A binder for this site on a cyanobacterial nucleotide pyrophosphohydrolase had to meet two kinds of chemistry on one largely helical surface. Leucine and methionine side chains, which are favorably buried, lay beside carboxylates, which give up their water only at a cost. The structures and outcomes described here all came from computer prediction, and real molecules may behave differently.

Target sequence: MYRTSAEMFDFSCRLIIRALKKQNKTLVESYRKTLSALAGFDYTTEIFTTVLMELSATDSKTLEWTLNNFYDLETHLDLLEEVKDLVCLTLAAQGFIPGEDFSADWTGKILVKESAYNCLEESLPTPYRSLLPKVVQVTDN

Starting sequence of the 78-residue minibinder: SEEEIKRLRELIEELKELKRRSKNIFLRLRVSFLVKFAEGMIESGRATKAQLEERVEFLEFAVEQTEAFVKREEAAAQ

Computed backbone of the complex, before any changes:
């Protein structure tokens, strides 16, 4: 029986979360393919980004596994951009000086002093650890 | 049609404000996607009134969910 779109959305999120908790990569891929075929890429992306958000608050172990096993997702690149923005905001809030203590290189990575990197590790939640090396590079001064 | 677009723009700004309040990169990612999709729908000029109404309802739901998440995040930081 058809339910409201919000109820179907919530059900789809829970279904994917359950499969991720079992670390069943094949089942997750099957759900993503089916949802994309039936409801489109944008709908599937909305579900997956919601799943990541919920896991970040409730199950950091499953979140970390998900990030390591689905790193080639289209949303992964957008996630890295959000990490860069947050890195810059965090460092500025902690008193580090743009252009002196951290800066972007030509590849788009954020070059940081060792002290700034240590600050990021202390300030950012553990599930982001696997993402930091992808967006940040420590310089020797 | 103009009423729905005006409402969508209001919801987009509300989501952007919620994003600014959060340190959670996954919330920020979700908001960025929601905003991009809604702005694209407006800019295309091809959305029907029914499509715009459905999107308004979904974004109202998303704002409620996002605000609840941000409030929990802020409470946990105290």
């Amino acid at each position: 029986m058809y339910r409201t779109s919000a109820e179907m959305f919530d059900f789809s999120c829970r279904l994917i979360i359950r499969a991720l908790k079992k670390q069943n990569k094949t089942l997750v891929e099957s759900y993503r393919k089916t949802l994309s075929a039936l409801a489109g890429f944008d709908y599937t992306t909305e579900i997956f980004t919601t799943v990541l958000m919920e896991l970040s608050a409730t199950d950091s172990k499953t979140l970390e596994w998900t990030l390591n096993n689905f790193y080639d997702l289209e949303t992964h690149l957008d996630l890295l951009e959000e990490v860069k923005d947050l890195v810059c905001l965090t460092l500025a809030a902690q008193g580090f000086i743009p252009g002196e203590d951290f800066s972007a290189d030509w590849t788009g990575k954020i070059l940081v002093k060792e002290s700034a990197y240590n600050c990021l590790e202390e300030s950012l939640p553990t599930p982001y650890r696997s993402l930091l090396p992808k967006v940040v590079q420590v310089t020797d001064n | 049609s103009e009423e729905e677009i005006k409402r969508l723009r209001e919801l987009i700004e509300e989501l952007k404000e919620l994003k600014r309040r959060s340190k959670n990169i996954f919330l920020r990612l979700r908001v960025s996607f929601l905003v991009k999709f809604a702005e694209g729908m407006i800019e295309s000029g091809r959305a029907t009134k029914a499509q715009l109404e459905e999107r308004v309802e979904f974004l109202e739901f998303a704002v409620e969910q996002t605000e609840a998440f941000v409030k929990r995040e802020e409470a946990a930081a105290q």

The binder met the target mainly through its second helix and the loop before it, with further contacts from its third helix. Each design was made from the best one so far, called the working design, and compared with it.

The first design combined F33L in the second helix with R55K in the third. In simulations of the complex, it bound far less favorably than the starting design. F33 had rested against the target's D42, T45 and E46, while R55 formed a salt bridge with E46. The variant could not be placed reliably on the target, so its contacts were unknown, although a smaller side chain and a shorter cation may have covered this acidic patch less well.

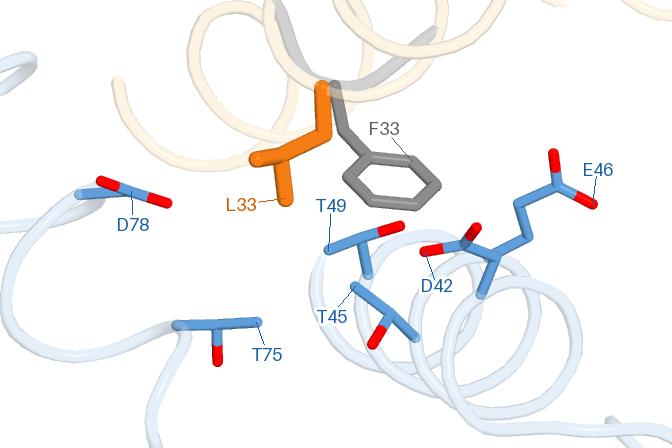
F33L overlaid on the earlier pose near the target's D42, T45 and E46, with the old side chain gray, the new one orange and target residues blue. Only one of the repeated predictions is pictured each time, with dashes for its possible hydrogen bonds; the text follows the consensus of the predictions, so the two can differ.

Under N24L and L29I, predicted binding was much worse, and no dependable binding mode emerged. The loop residue N24 had hydrogen-bonded to the target's S56, which a leucine side chain cannot do. L29 had lain against the target's T49, D78, L79 and E82, where the branching of isoleucine near the backbone may have fitted poorly.

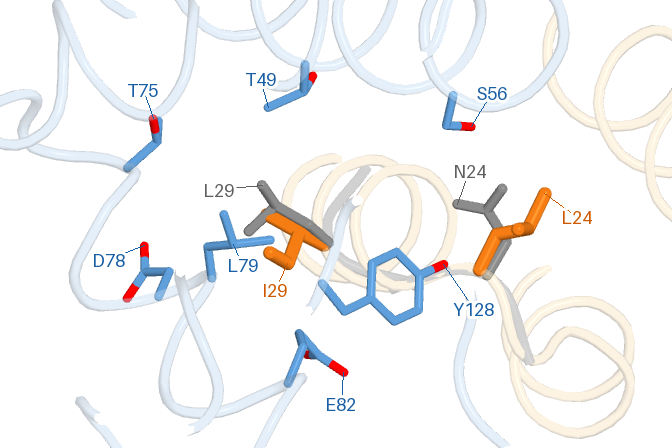
N24L and L29I overlaid on the earlier pose, with the target's T49, S56, D78, L79 and E82.

With I25Y and L34Y, both in the second helix, computed affinity decreased sharply. I25 had nestled among the target's L79, V83, L86 and Y128, and L34 had touched E46. The new complex was too uncertain to interpret, but tyrosine may have been too bulky at either position.

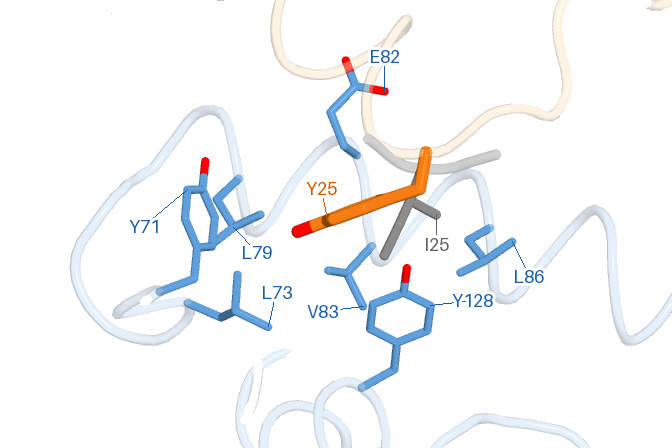
I25Y with the target's L79, V83, L86 and Y128.

The design carrying R30L and F58E showed a large predicted loss in affinity and had no well-defined position on the target. R30, in the second helix, had stretched across the target's T49, T50 and M53, hydrogen-bonding to T50. F58, in the third, had covered the target's F9 and E46. Leucine could not make that hydrogen bond, and glutamate risked repulsion from E46.

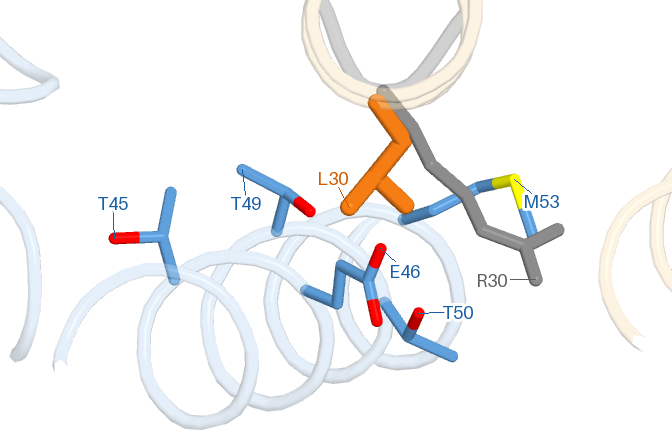
R30L overlaid on the earlier pose near the target's T49, T50 and M53.

The R28E and R30I variant was modelled as binding far less favorably than the working design. R28 had formed a salt bridge with the target's E82, so glutamate would have set like charges together, while isoleucine again removed the polar tip of R30. These explanations remained inferences, since the variant's placement was unreliable.

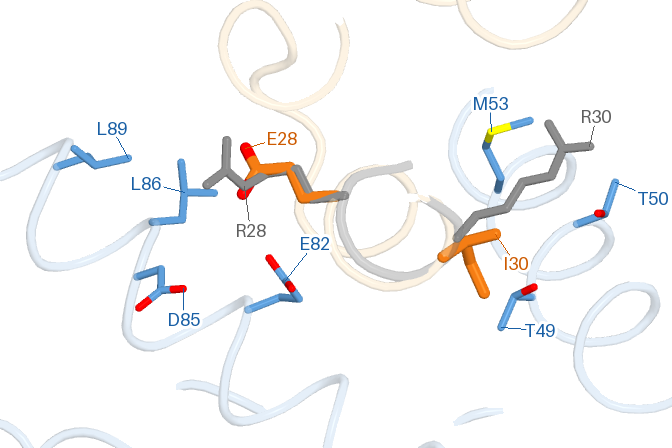
R28E and R30I overlaid on the earlier pose, with the target's T49, T50, M53 and E82.

With L29R and the third-helix replacement T66K, predicted binding was much better. Arginine kept leucine's contacts with the target's D78, L79 and E82, gave up T49, and added a salt bridge to D78. T66 had made no lasting contact, whereas K66 paired with the target's E46. The binder also shifted: K23 and N24 gained hydrogen bonds to the target backbone at S123 and M53, respectively, while I25 left L86 and F26 left M53 and Y128. Matching cations to carboxylates probably helped, though neither replacement could be credited alone. This became the working design.

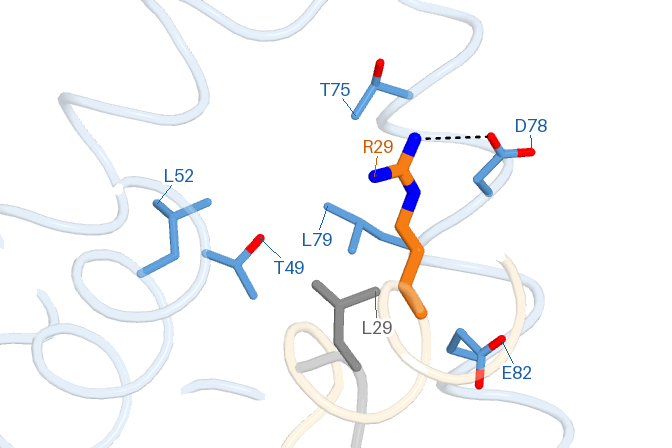
L29R with the target's D78, L79 and E82.

When R29Q was combined with F58G, expected affinity decreased. Glutamine still touched the target's D78, L79 and E82 but, being neutral, made no salt bridge. Glycine abandoned the surface that F58 now covered, the target's D42, Y43 and E46. The binder's K23 also lost its hydrogen bond to the target's S123.

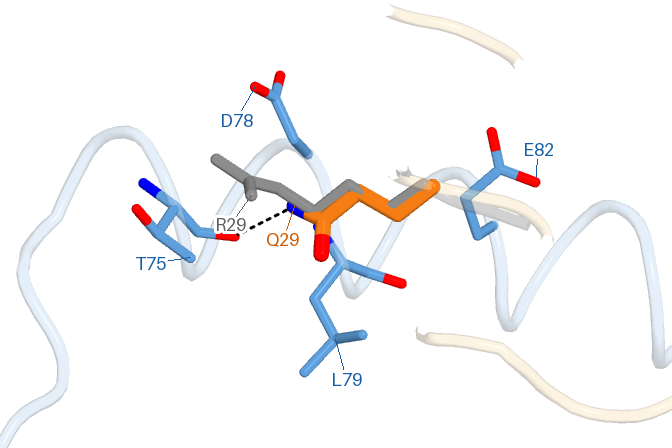
R29Q with the target's D78, L79 and E82.

Pairing R29L with F69Y brought a computed loss in affinity. Restoring leucine preserved the neighbors of position 29 but removed the salt bridge to the target's D78. In the third helix, F69 had touched the target's M53 and E54, whereas tyrosine touched only M53. The binder's K23 again lost its bond to S123, and F26 withdrew from the target's L79.

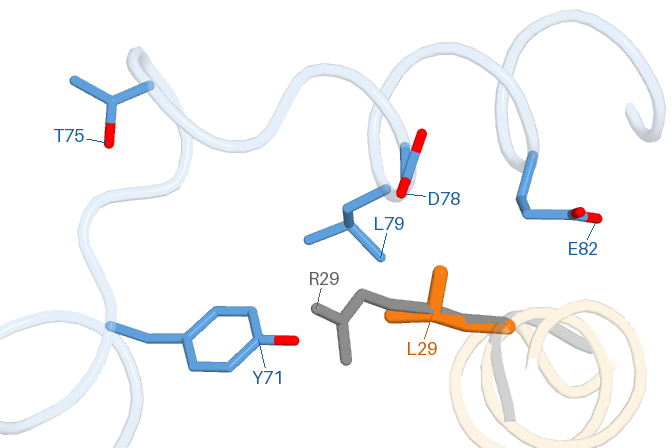
R29L with the target's D78, L79 and E82.

A design with E57G and R72E, both in the third helix, bound far less favorably in simulation and could not be located with confidence. E57 had only grazed the target's R3 and Y43, but glycine tends to weaken a helix. R72 had formed a salt bridge with the target's E54, and reversing its charge probably turned attraction into repulsion.

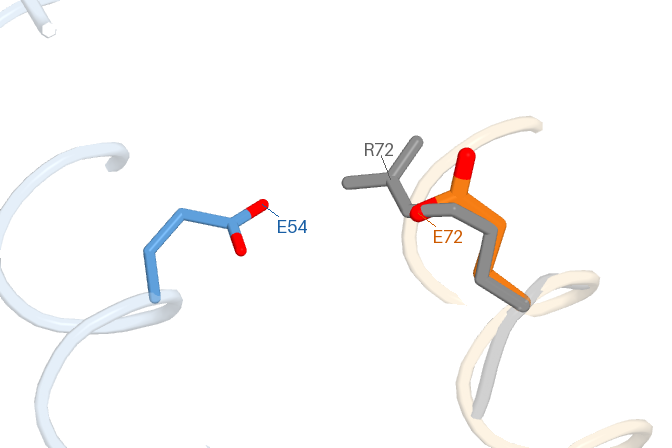
R72E overlaid on the earlier pose beside the target's E54.

Under R29K and F58G, modelled binding was much worse. Lysine kept the salt bridge to the target's D78 and the contact with E82 but no longer lay against D78 or L79. Glycine again left its patch uncovered, and the binder's R28 lost its salt bridge to E82. Because glutamine had fared less badly alongside the same F58G, positive charge alone appeared insufficient at position 29; contact with L79 may also have mattered.

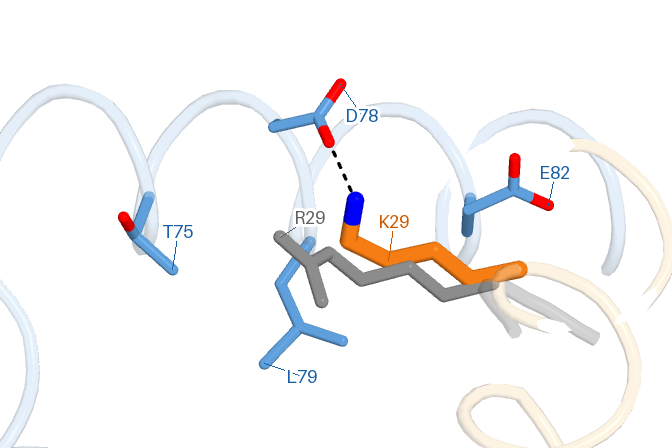
R29K with the target's D78, L79 and E82.

The predicted affinity of the F26E and F58L variant fell steeply, and its binding mode was unresolved. F26, in the second helix, had occupied a largely nonpolar hollow formed by the target's L52, S56, L63, L67 and L79, where burying a carboxylate should be costly. Leucine at position 58 also offered less surface than the ring it replaced.

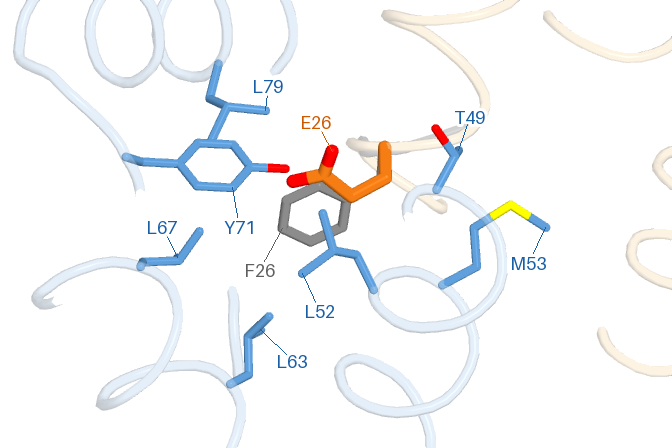
F26E overlaid on the earlier pose among the target's L52, L63, L67 and L79.

The second-helix replacements S32N and F33E gave a predicted gain in affinity. Asparagine hydrogen-bonded to the target's E82, as serine had. F33 no longer had a steady partner in the working design, and glutamate found none either. The binder's R29 lost its close packing with the target's D78 but kept the salt bridge. The contacts therefore did not explain the gain, and the variant was carried forward as the working design.

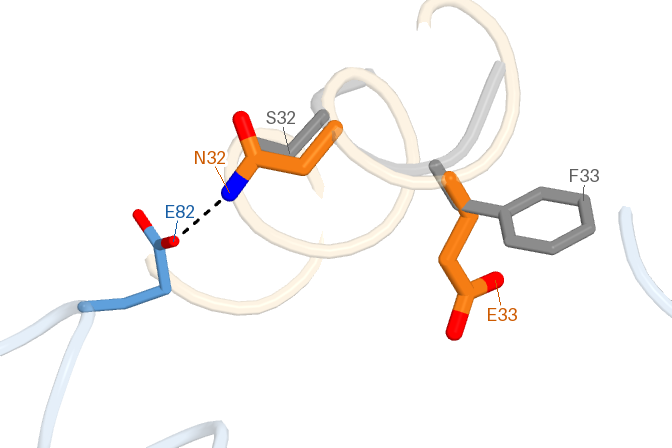
S32N and F33E with the target's E82.

In simulations, the variant with L27W and R30F bound far less favorably than this working design and took no trustworthy position. L27, in the second helix, had touched the target's M53, where tryptophan may have been too large. R30 now lay along the target's T45, E46 and T49 and formed a salt bridge with E46, which phenylalanine could not reproduce.

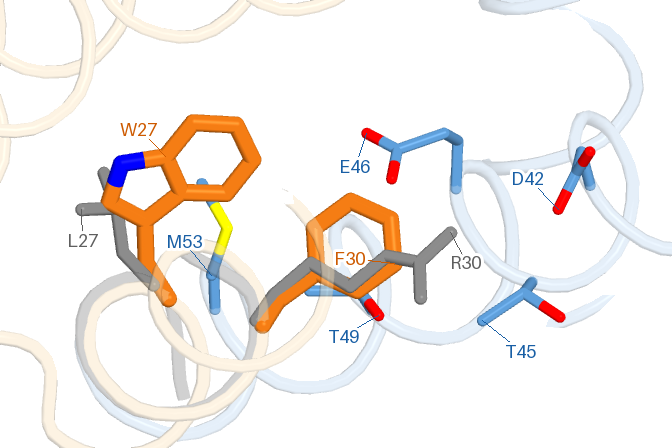
L27W and R30F overlaid on the earlier pose, with the target's T45, E46, T49 and M53.

With N24F and R30K, computed binding was much worse. Phenylalanine touched the target's S56 and A57 but forfeited asparagine's hydrogen bonds to S56 and the M53 backbone. Lysine hydrogen-bonded to the target's T45 and touched T49, yet made no salt bridge to E46. A new salt bridge between the binder's E57 and the target's R3 evidently did not compensate.

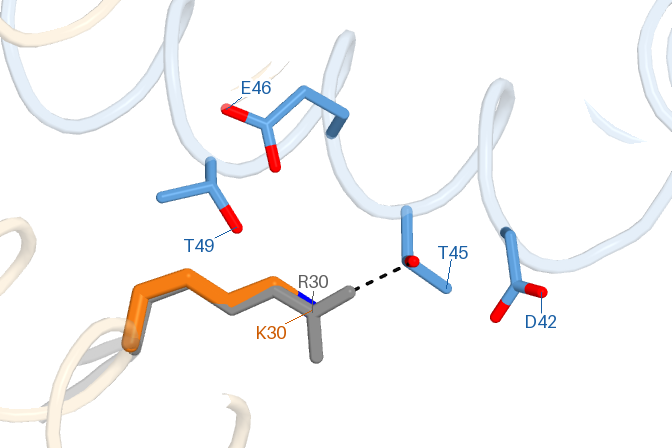
R30K with the target's T45, E46 and T49.

Modelled affinity dropped greatly with R29Q and R30V. Of the arginines' partners, glutamine retained only the target's L79 and valine only T49. The salt bridges to D78 and E46 both disappeared, as did the contact of the binder's K23 with the target's P125. Shorter, neutral side chains seemed poorly suited to these carboxylates.

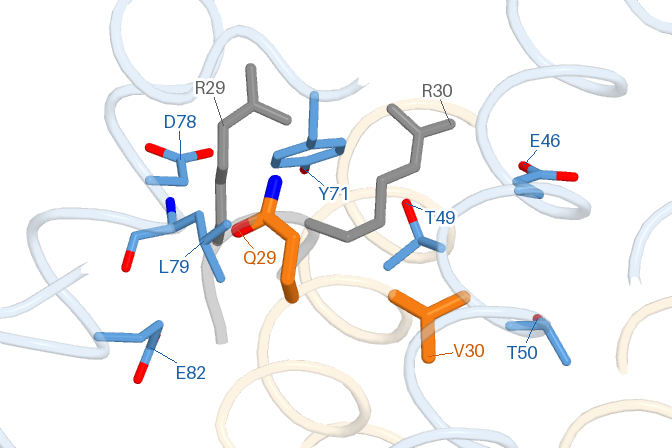
R29Q and R30V with the target's E46, T49, D78 and L79.

The combination of N24D and R30Y showed a large expected loss in affinity, with no reliable arrangement of the complex. Aspartate resembles asparagine in shape but lacks its amide hydrogens, so it probably could not keep the bond to the target's M53 backbone. Tyrosine offered no positive charge to the target's E46.

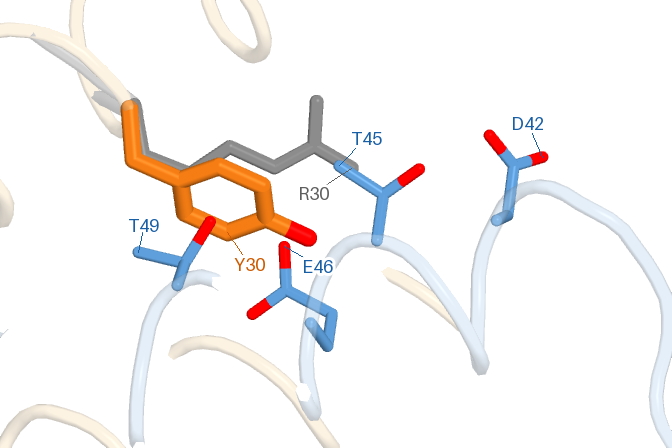
R30Y overlaid on the earlier pose near the target's T45, E46 and T49.

The L27Q and R30K design was simulated to bind far less favorably, and its placement remained uncertain. Glutamine put a polar group where leucine had met the target's M53. Lysine, which had missed the target's E46 in an earlier design, may again have lacked the reach of arginine.

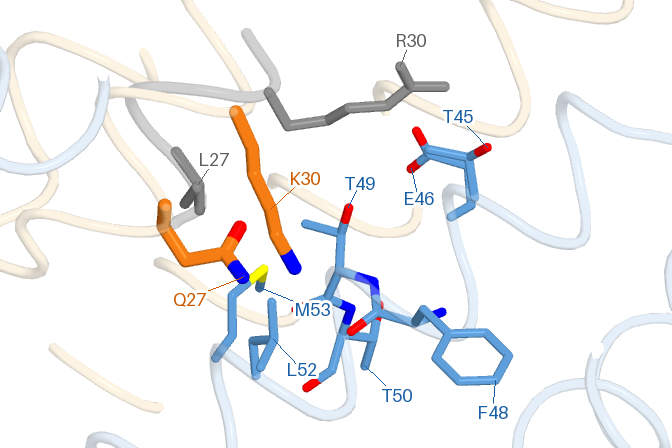
L27Q and R30K overlaid on the earlier pose, with the target's T45, E46, T49 and M53.

Under L27D and F69L, predicted binding was much worse, and no credible complex resulted. Both original side chains had touched the target's M53, and F69 had also reached the target's E54. A carboxylate and a smaller hydrophobic group would plausibly have covered the methionine less well.

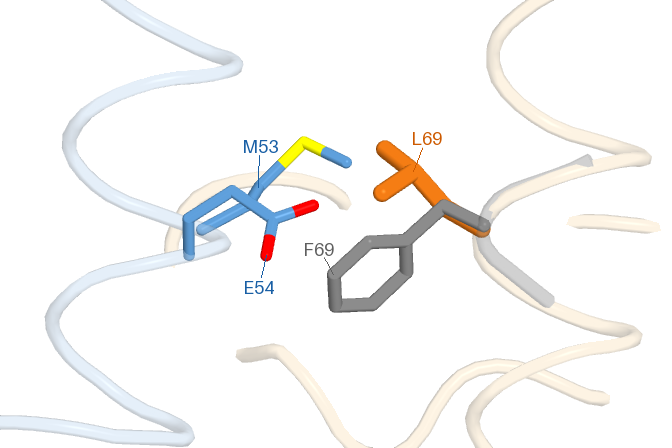
F69L overlaid on the earlier pose beside the target's M53 and E54.

The best design overall thus carried L29R, S32N, F33E and T66K. It was predicted to bind far better than the starting design, with a confidently modelled interface.

Final sequence: SEEEIKRLRELIEELKELKRRSKNIFLRRRVNELVKFAEGMIESGRATKAQLEERVEFLEFAVEQKEAFVKREEAAAQ

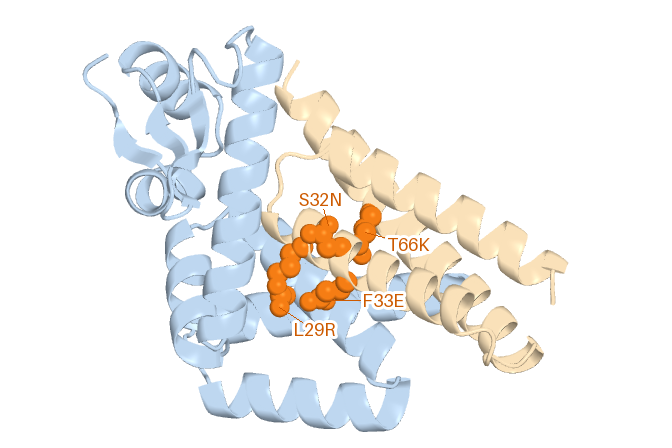
The final complex, with the target pale blue, the binder pale orange and the side chains that differ from the start as orange spheres.

The predictions favored a nonpolar core bordered by long, positively charged side chains. In the core, the binder's I25 met the target's L79, V83 and Y128, F26 filled the hollow beside L52, L63 and L67, and L27 and F69 covered M53. Nearby, F58 supplied an aromatic face to the target's D42, Y43 and E46, while the binder's N24 provided a neutral amide for hydrogen bonds to the target's M53 backbone and S56. Around these, the binder's R28, R29, R55 and R72 paired with the target's E82, D78, D42 and E54, respectively, and R30 and K66 shared E46. Arginine, which combines charge with reach and packing surface, appeared preferable to lysine at positions 29 and 30.

Because replacements always came in pairs, their individual contributions remained inferences. With that caution, the predictions argued against acids facing the target's carboxylates or entering the core, bulky rings at positions 25 and 27, and stripping the side chain from position 58. They favored keeping N24 and, most consistently, R30, since every design that replaced this arginine was computed to bind far worse.